# Fitting a minibinder to an archease domain

The starting design is an 82-residue minibinder with both helix and strand, and it has no reliably predicted seat on its target, an archease domain-containing protein from unclassified Elusimicrobiota.

Starting design: MNVFSSWYDEILEAYRKPYKKDDEDASKVLVTIETESGEPKEIPPSKNKKEQLKYLLKVFKEVAEEYPNEEVELIFEDLDEQ

Target: MGKEFKTISHTDDLGIVVYGKNLKELFESAAFGMFSLIAKPVKYSKMKFMSVTVTANNTEDLLIAYLNELQHYYSVRKILLRSSKIMFLSENKVSAKITGEEISKHVILNDIKSARYHDLKIVKTRAGYKTEIIFEV

A model of the two together, with the target as the first chain:
């Protein structure tokens, strides 16, 4: 039904469990979940419309590389992701159209530094796909 | 697929944020479309929100086609902040 993720918090770690009925929706839900934990949208903002392309050796590494590319926009360019649409996805490559907000009066909820590569697995389910993503804060 | 079709939903979402749900009046909001290379394009305030959105979509498409390899920035300003 809309964006499907659940927040995990245990020990010093923050993360999400992400669901998608296909891999494109899994990637879109992962990006949405990550940035929902970073900050809420604001009413008046400078919106940027951008395209990104990321490659990796397999789908699990690709998801993490994709999330860390989006985090790079946040940490370096000060752009908070608001939406993404996956235009192309294979086991080794993802292309997306993204919309972001230039940071202004935002209240940062969690200053996420990266998505961890550690032990991520994308699991096939009857309803589609599921994965757990742990963030470095 | 063309630039308009790939960004349409995202532009609509961005456009709706500065207005109340039932507002028809956009007379106090200035919208600017910017690229790195191009001159800024201003979308004039309007008493009719639907007319402003229609013009915004037209100008956005023209800018994105003219500068296909640049990021496009959409800026909303409240004219009453002065």
């Amino acid at each position: 039904m809309g964006k499907e993720f659940k927040t995990i918090s245990h020990t010093d770690d923050l993360g999400i469990v992400v669901y998608g009925k296909n891999l494109k929706e899994l990637f879109e839900s992962a990006a949405f979940g990550m940035f929902s934990l970073i900050a809420k949208p604001v009413k008046y903002s400078k919106m940027k419309f951008m395209s990104v392309t990321v490659t990796a050796n397999n789908t699990e590494d690709l998801l993490i590389a994709y999330l860390n590319e989006l985090q790079h926009y946040y940490s370096v360019r000060k752009i908070l992701l608001r939406s993404s649409k996956i235009m192309f996805l294979s086991e080794n490559k993802v292309s997306a159209k993204i919309t972001g907000e230039e940071i202004s009066k935002h209240v940062i909820l969690n200053d996420i530094k990266s998505a961890r590569y550690h032990d991520l697995k994308i699991v096939k389910t009857r309803a589609g796909y599921k994965t757990e993503i742990i963030f470095e804060v | 697929m063309n630039v308009f079709s790939s960004w349409y939903d995202e532009i609509l979402e961005a456009y709706r944020k500065p207005y109340k749900k039932d507002d028809e009046d956009a007379s106090k909001v200035l919208v600017t479309i910017e690229t790195e290379s191009g001159e800024p394009k201003e979308i004039p305030p309007s008493k009719n929100k639907k007319e402003q959105l229609k013009y915004l979509l037209k100008v956005f498409k023209e800018v994105a086609e003219e500068y296909p390899n640049e990021e496009v920035e959409l800026i909303f300003e409240d004219l009453d902040e002065q």

All structures and effects of sequence changes here are inferred from computational predictions, not measured. Each trial makes replacements in the best design so far, and residues belong to the binder unless marked as the target's.

## The first helix, the loops and the third strand

Q: In trial 1, would p.Lys17Phe in a loop and p.Glu73Gln in strand 3 weaken predicted binding?

A: No, it stays about the same. Neither version settles into a dependable position, so there are no contacts to compare. The starting design stays.

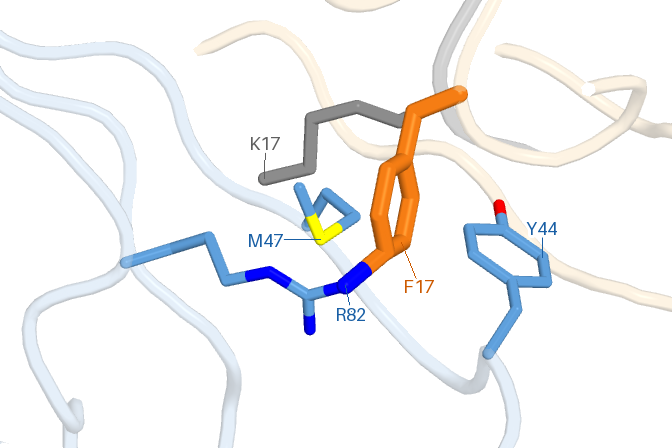
Binder p.Lys17Phe near target Tyr44, Met47 and Arg82, with the old binder overlaid on the new pose, the old side chain gray, the new orange and target residues blue. Only one of the repeated predictions is pictured each time, with dashes for its possible hydrogen bonds; the description keeps to bonds found in a majority of the models.

Q: In trial 2, how do p.Glu13Leu in helix 1 and p.Asn48Asp in a loop look for binding?

A: Promising: predicted binding improves, and both are carried forward. The binder now takes a defined position, with the Leu13 backbone hydrogen-bonded to target Arg82, while Asp48 makes no consistent contact. A backbone bond does not require leucine, so the contacts leave open which replacement helps.

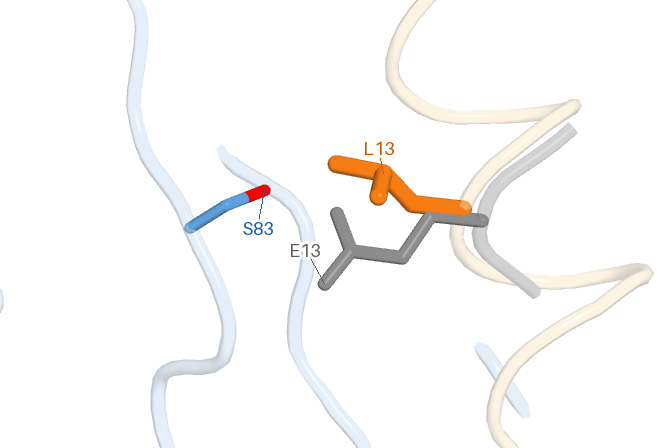
Binder p.Glu13Leu near target Ser83.

Q: In trial 3, is the loop replacement p.Lys17Val favourable or unfavourable?

A: Neither; it looks neutral in the prediction and is not kept. Lys17 rests against target Tyr44, near the likewise positive target Arg82. Valine keeps the tyrosine contact and removes the charge, suggesting that the repulsion costs little.

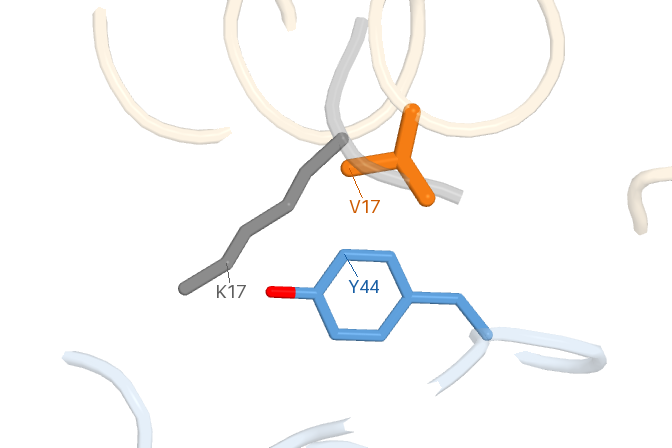
Binder p.Lys17Val beside target Tyr44, with the old binder overlaid on the new pose.

Q: In trial 4, is predicted binding lower or higher after p.Phe60Leu in helix 3 and the loop replacements p.Val3Ala and p.Glu71Val?

A: Lower, and the binder's placement becomes uncertain. Beforehand, Val3 grazes target Lys97, Phe60 lies against target Phe49, and Glu71 forms salt bridges with target Lys48 and Arg77. Losing either the aromatic ring or the acid could explain the decline.

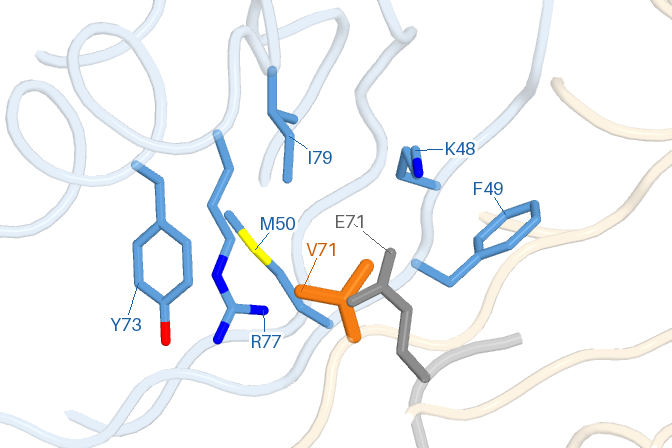
Binder p.Glu71Val with target Lys48, Met50 and Arg77.

Q: In trial 5, would p.Leu74Phe in strand 3 bind less well than the best design so far?

A: Yes, less well, the prediction says. Leu74 pairs its backbone with that of target Met47 and leans on target Phe49. With phenylalanine no reliable arrangement emerges, perhaps because the ring is too bulky to let the strands pair.

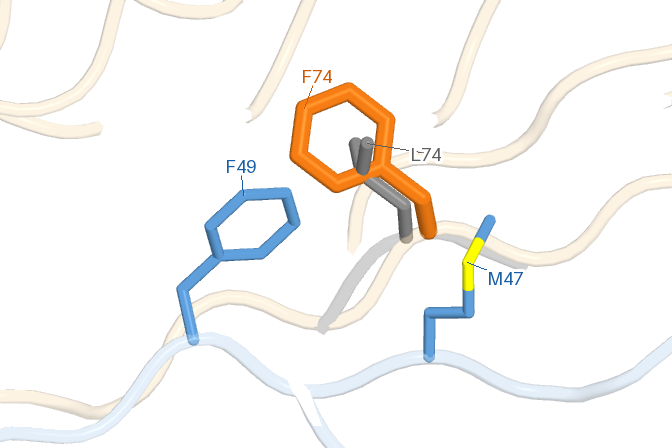
Binder p.Leu74Phe with target Met47 and Phe49.

Q: In trial 6, how does the loop replacement p.Lys17Ile look?

A: Unremarkable, with predicted binding unchanged, so lysine stays. Like valine, isoleucine keeps the contact with target Tyr44 and removes the positive charge near target Arg82. Its extra carbon appears to add nothing.

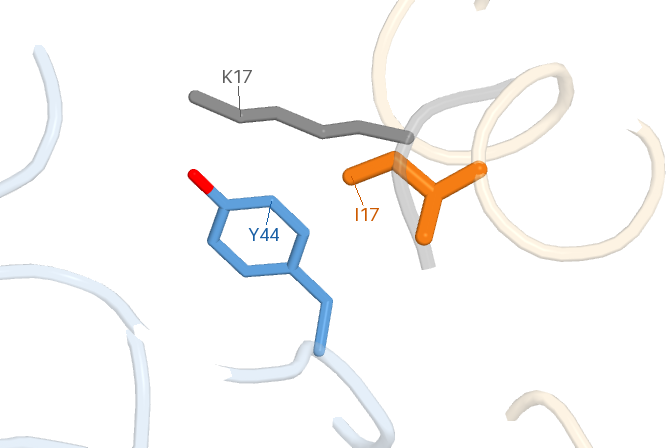
Binder p.Lys17Ile beside target Tyr44, with the old binder overlaid on the new pose.

Q: In trial 7, is p.Phe4Glu in helix 1, with p.Glu73Thr and p.Leu74Ile in strand 3, favourable or unfavourable?

A: Strongly favourable for predicted binding, and all three are carried forward. Glu4 touches target Lys85, whereas Phe4 has no regular partner. Thr73 hydrogen-bonds to target Lys48, giving up glutamate's salt bridges to target Lys46 and Lys48 but also its closeness to the negative target Glu102. Ile74 keeps leucine's contacts.

Elsewhere, Trp7 gains a hydrogen bond to the backbone of target Ile98, and Glu10 a salt bridge with target Arg82. Threonine and isoleucine branch at the beta carbon, which suits strands and may steady this one, though the trial isolates no single replacement.

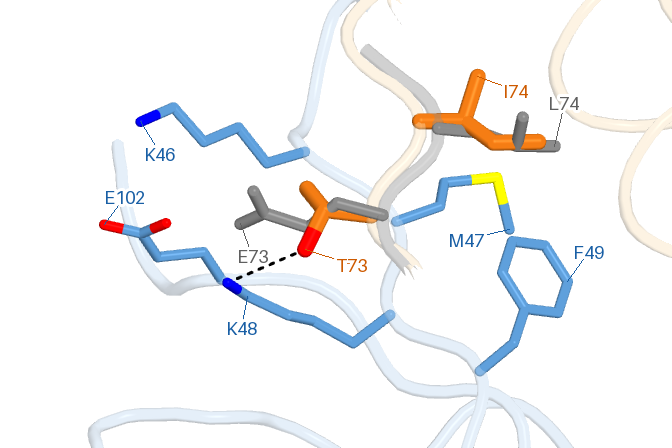
Binder p.Glu73Thr and p.Leu74Ile with target Lys46, Met47, Lys48, Phe49 and Glu102.

## Around target Phe49 and Arg82

Q: In trial 8, is predicted binding lower or higher after p.Glu4Phe and p.Trp7Lys in helix 1?

A: Much lower. Phe4 gives up the contact with target Lys85. Trp7 spreads over target Phe49, Met50 and Lys97 and bonds to target Ile98, while lysine retains only the phenylalanine contact. A thin, charged chain is probably a poor substitute for a broad ring here.

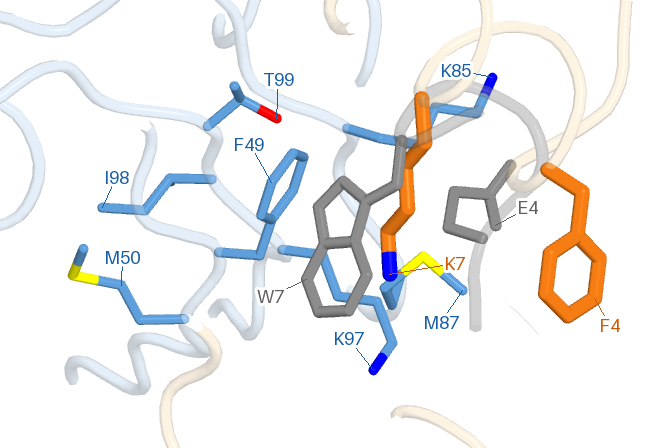
Binder p.Trp7Lys and p.Glu4Phe with target Phe49, Met50, Lys85, Lys97 and Ile98.

Q: In trial 9, would p.Val72Arg and p.Phe76Trp in strand 3, with p.Glu81Leu in a loop, weaken binding?

A: Yes, weaker binding is predicted. Arg72 keeps valine's backbone bond to target Phe49 but brings positive charge near target Lys97. Trp76 keeps the contact with target Met47 and adds target Tyr44 and Ser45, while Leu81 loses a faint touch on that tyrosine. Repulsion, or the accompanying loss of Trp7's hydrogen bond, may outweigh the additions.

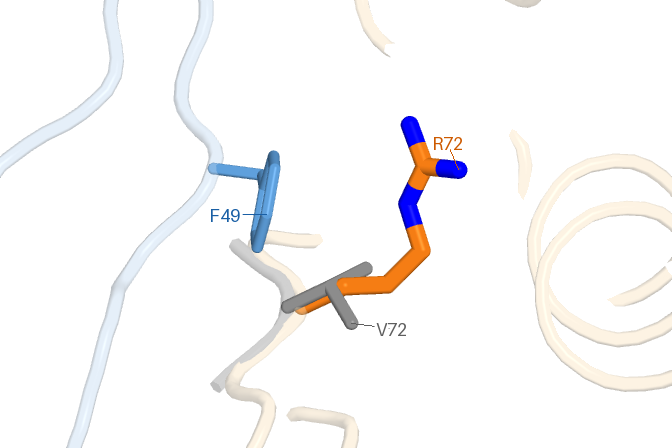
Binder p.Val72Arg beside target Phe49.

Q: In trial 10, how do p.Ile11Ala and p.Ala14Asp in helix 1 look?

A: Very poor; predicted binding deteriorates sharply. Ile11 and Ala14 cover target Phe49 and Met47, respectively. Afterwards the binder shifts, and Ala11 only skims the surface. Asp14 forms a salt bridge with target Arg82 while Glu10 loses its own, so the design seems to surrender nonpolar packing merely to exchange one charge pair for another.

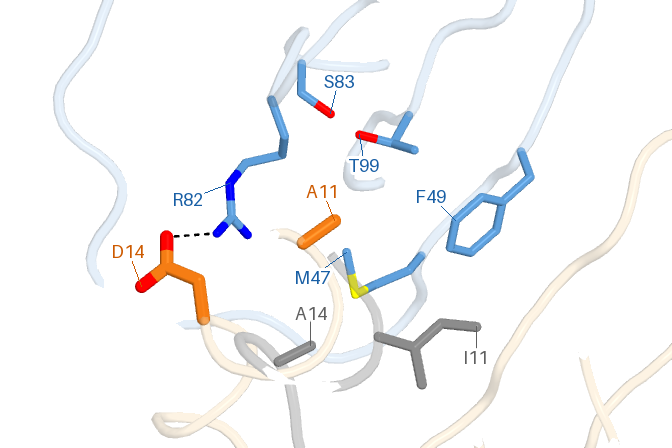
Binder p.Ile11Ala and p.Ala14Asp with target Met47, Phe49 and Arg82.

Q: In trial 11, are p.Glu10Arg in helix 1, p.Pro18Ala in a loop and p.Asp78Phe in strand 3 favourable or unfavourable together?

A: Strongly unfavourable in the prediction, which no longer places the binder with confidence. Beforehand, Glu10 pairs with target Arg82, and Pro18 and Asp78 both touch target Tyr44. Setting arginine against arginine is a plausible cause, though the other replacements may contribute.

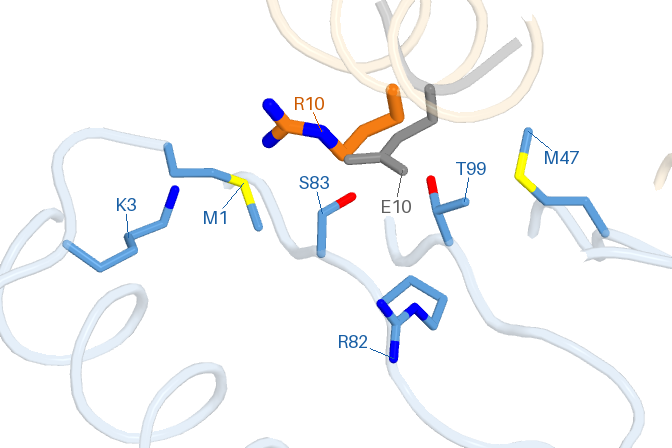
Binder p.Glu10Arg with target Arg82, Ser83 and Thr99.

Q: In trial 12, is predicted binding lower or higher after p.Trp7His in helix 1 and p.Phe76Asn in strand 3?

A: Far lower. His7 still meets target Phe49 and hydrogen-bonds to target Thr99, but lacks tryptophan's reach to target Met50, Lys97 and Ile98. Asn76 leaves target Met47 for target Tyr44 and a backbone bond with target Ser45. The new hydrogen bonds apparently cannot make up for the two large rings.

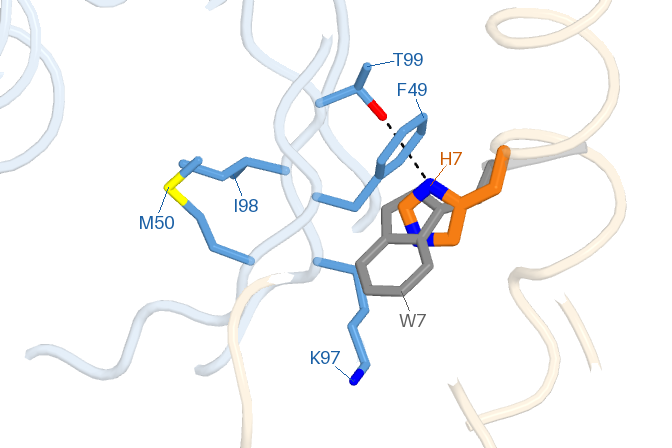
Binder p.Trp7His with target Phe49, Met50, Lys97, Ile98 and Thr99.

## Along the paired strands

Q: In trial 13, would p.Glu71Tyr in a loop and p.Ile74Leu in strand 3 bind less well than the best design so far?

A: Yes, far less well, by prediction. Tyr71 adds contact with target Tyr73 and Ile79 but cannot make glutamate's salt bridges to target Lys48 and Arg77. Leu74 has the same partners as isoleucine. Lost charge pairing, lost beta branching or both may be responsible.

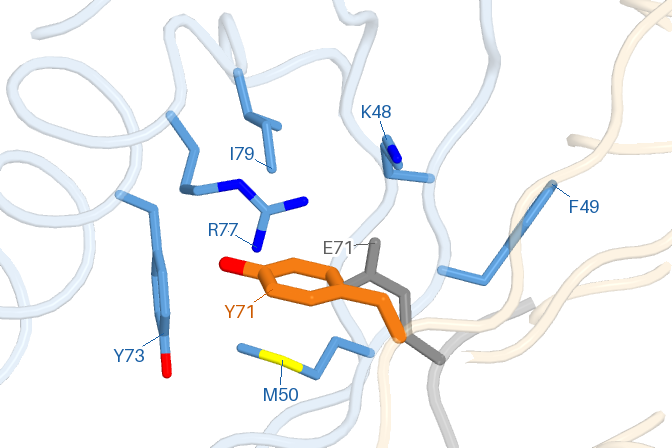
Binder p.Glu71Tyr with target Lys48, Met50, Tyr73, Arg77 and Ile79.

Q: In trial 14, how do p.Val72Met and p.Phe76Thr in strand 3 look?

A: Poor; computed binding deteriorates. Met72 preserves the backbone bond to target Phe49, but Thr76 only brushes target Ser45, where phenylalanine covers target Met47. Trp7's hydrogen bond and Glu10's salt bridge also disappear, suggesting that changes in the strand affect how the helix sits.

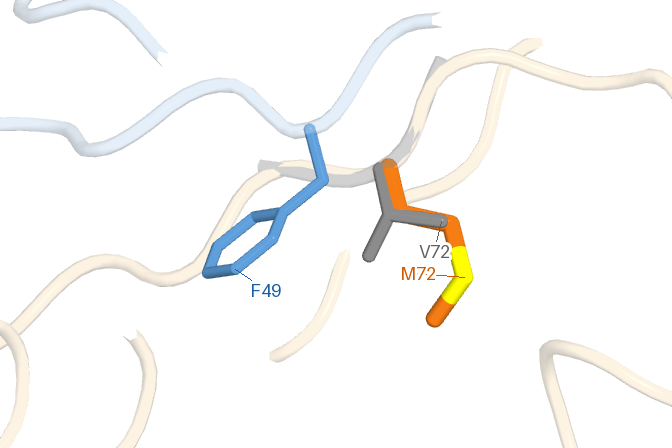
Binder p.Val72Met beside target Phe49.

Q: In trial 15, are p.Val72Ile and p.Ile75Gln in strand 3 favourable or unfavourable?

A: Neither; the pair is predicted to be neutral and is not kept. Ile72 retains beta branching and the backbone bond to target Phe49. Gln75 lies along target Lys46 as isoleucine does, so this position seems to accept a polar side chain.

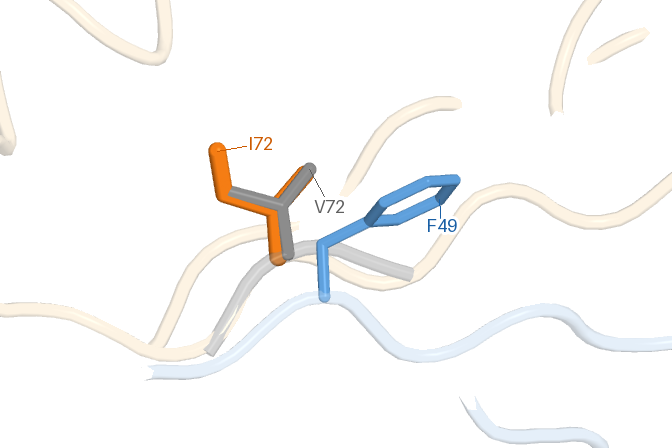
Binder p.Val72Ile beside target Phe49.

Q: In trial 16, is predicted binding lower or higher after p.Ile74Leu and p.Phe76Tyr in strand 3?

A: Much lower. Leu74 keeps the same partners, but Tyr76 makes only glancing contact with target Met47 and Ser45, and Trp7 loses its hydrogen bond. The added hydroxyl may suit the methionine surface poorly. Leucine at 74 again accompanies a large decline, though neither trial isolates it.

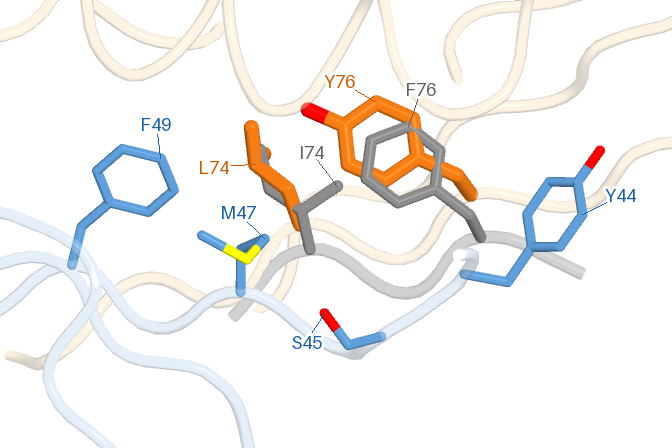
Binder p.Ile74Leu and p.Phe76Tyr with target Tyr44, Ser45, Met47 and Phe49.

## Either end of the first helix

Q: In trial 17, would the loop replacement p.Lys17Arg weaken binding?

A: No, predicted binding is about the same, and lysine stays. Lys17 sits near the like charge of target Arg82, whereas arginine just reaches target Tyr44. This position again seems to matter little.

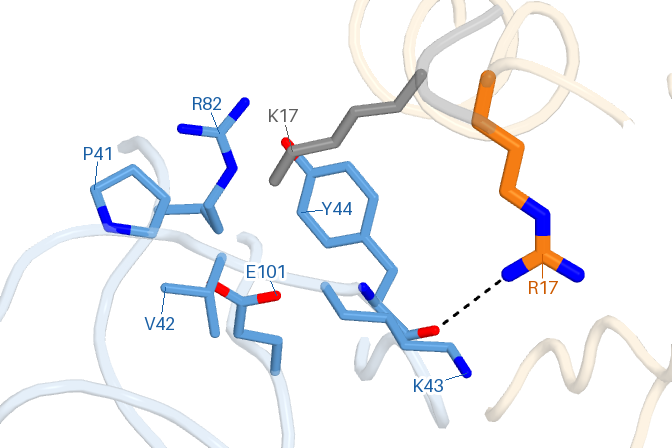
Binder p.Lys17Arg with target Lys43, Tyr44 and Arg82.

Q: In trial 18, how does p.Glu4Phe in helix 1 look on its own?

A: Promising: predicted binding improves, and the replacement is kept. Glu4's contact with target Lys85 gives way to a light touch of Phe4 on target Lys97. Ser6 now meets target Lys85 and Tyr19 meets target Lys43, so the benefit may be indirect. This result points to p.Trp7Lys as the problem in trial 8, and to the two strand replacements as the source of the gain in trial 7.

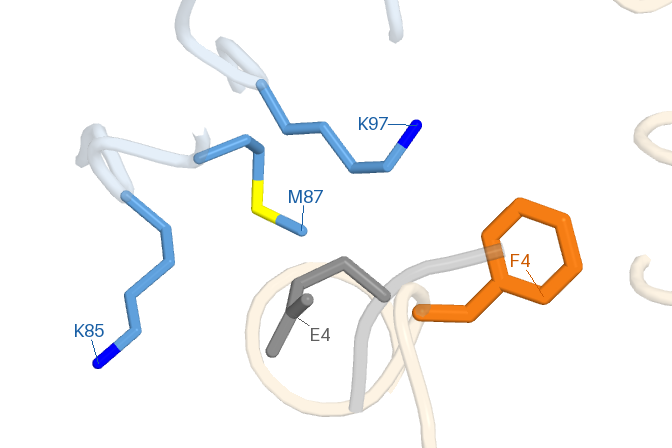
Binder p.Glu4Phe with target Lys85, Met87 and Lys97.

## The whole interface

The design from trial 18 is the best overall, with a confidently modelled interface and far better predicted binding than the start. It carries p.Glu13Leu, p.Asn48Asp, p.Glu73Thr and p.Leu74Ile, with position 4 back at its original phenylalanine.

Final design: MNVFSSWYDEILLAYRKPYKKDDEDASKVLVTIETESGEPKEIPPSKDKKEQLKYLLKVFKEVAEEYPNEEVTIIFEDLDEQ

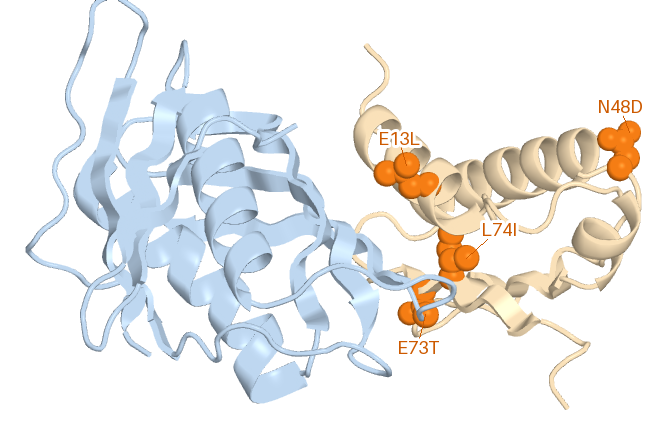
The final complex, with the target pale blue, the binder pale orange and side chains that differ from the start as orange spheres.

The predictions favour a binder that pairs a strand with the backbone of target Met47 and Phe49, using beta-branched residues: valine or isoleucine at 72, threonine at 73 and isoleucine at 74. They favour nonpolar cover for the same two target residues, from Trp7, Ile11 and Phe60 over the phenylalanine and from Ala14 and Phe76 over the methionine, with Trp7 also bonding to the backbone of target Ile98. Acids flank this patch, Glu10 facing target Arg82 and Glu71 facing target Lys48 and Arg77. Phenylalanine is preferred to glutamate at 4, while 17 and 75 appear tolerant.

The clearest things to avoid are lysine at 7 and phenylalanine at 74. Combined replacements also argue against shrinking the nonpolar side chains or making them polar, removing either flanking acid, returning leucine to 74, and placing positive charge at 72.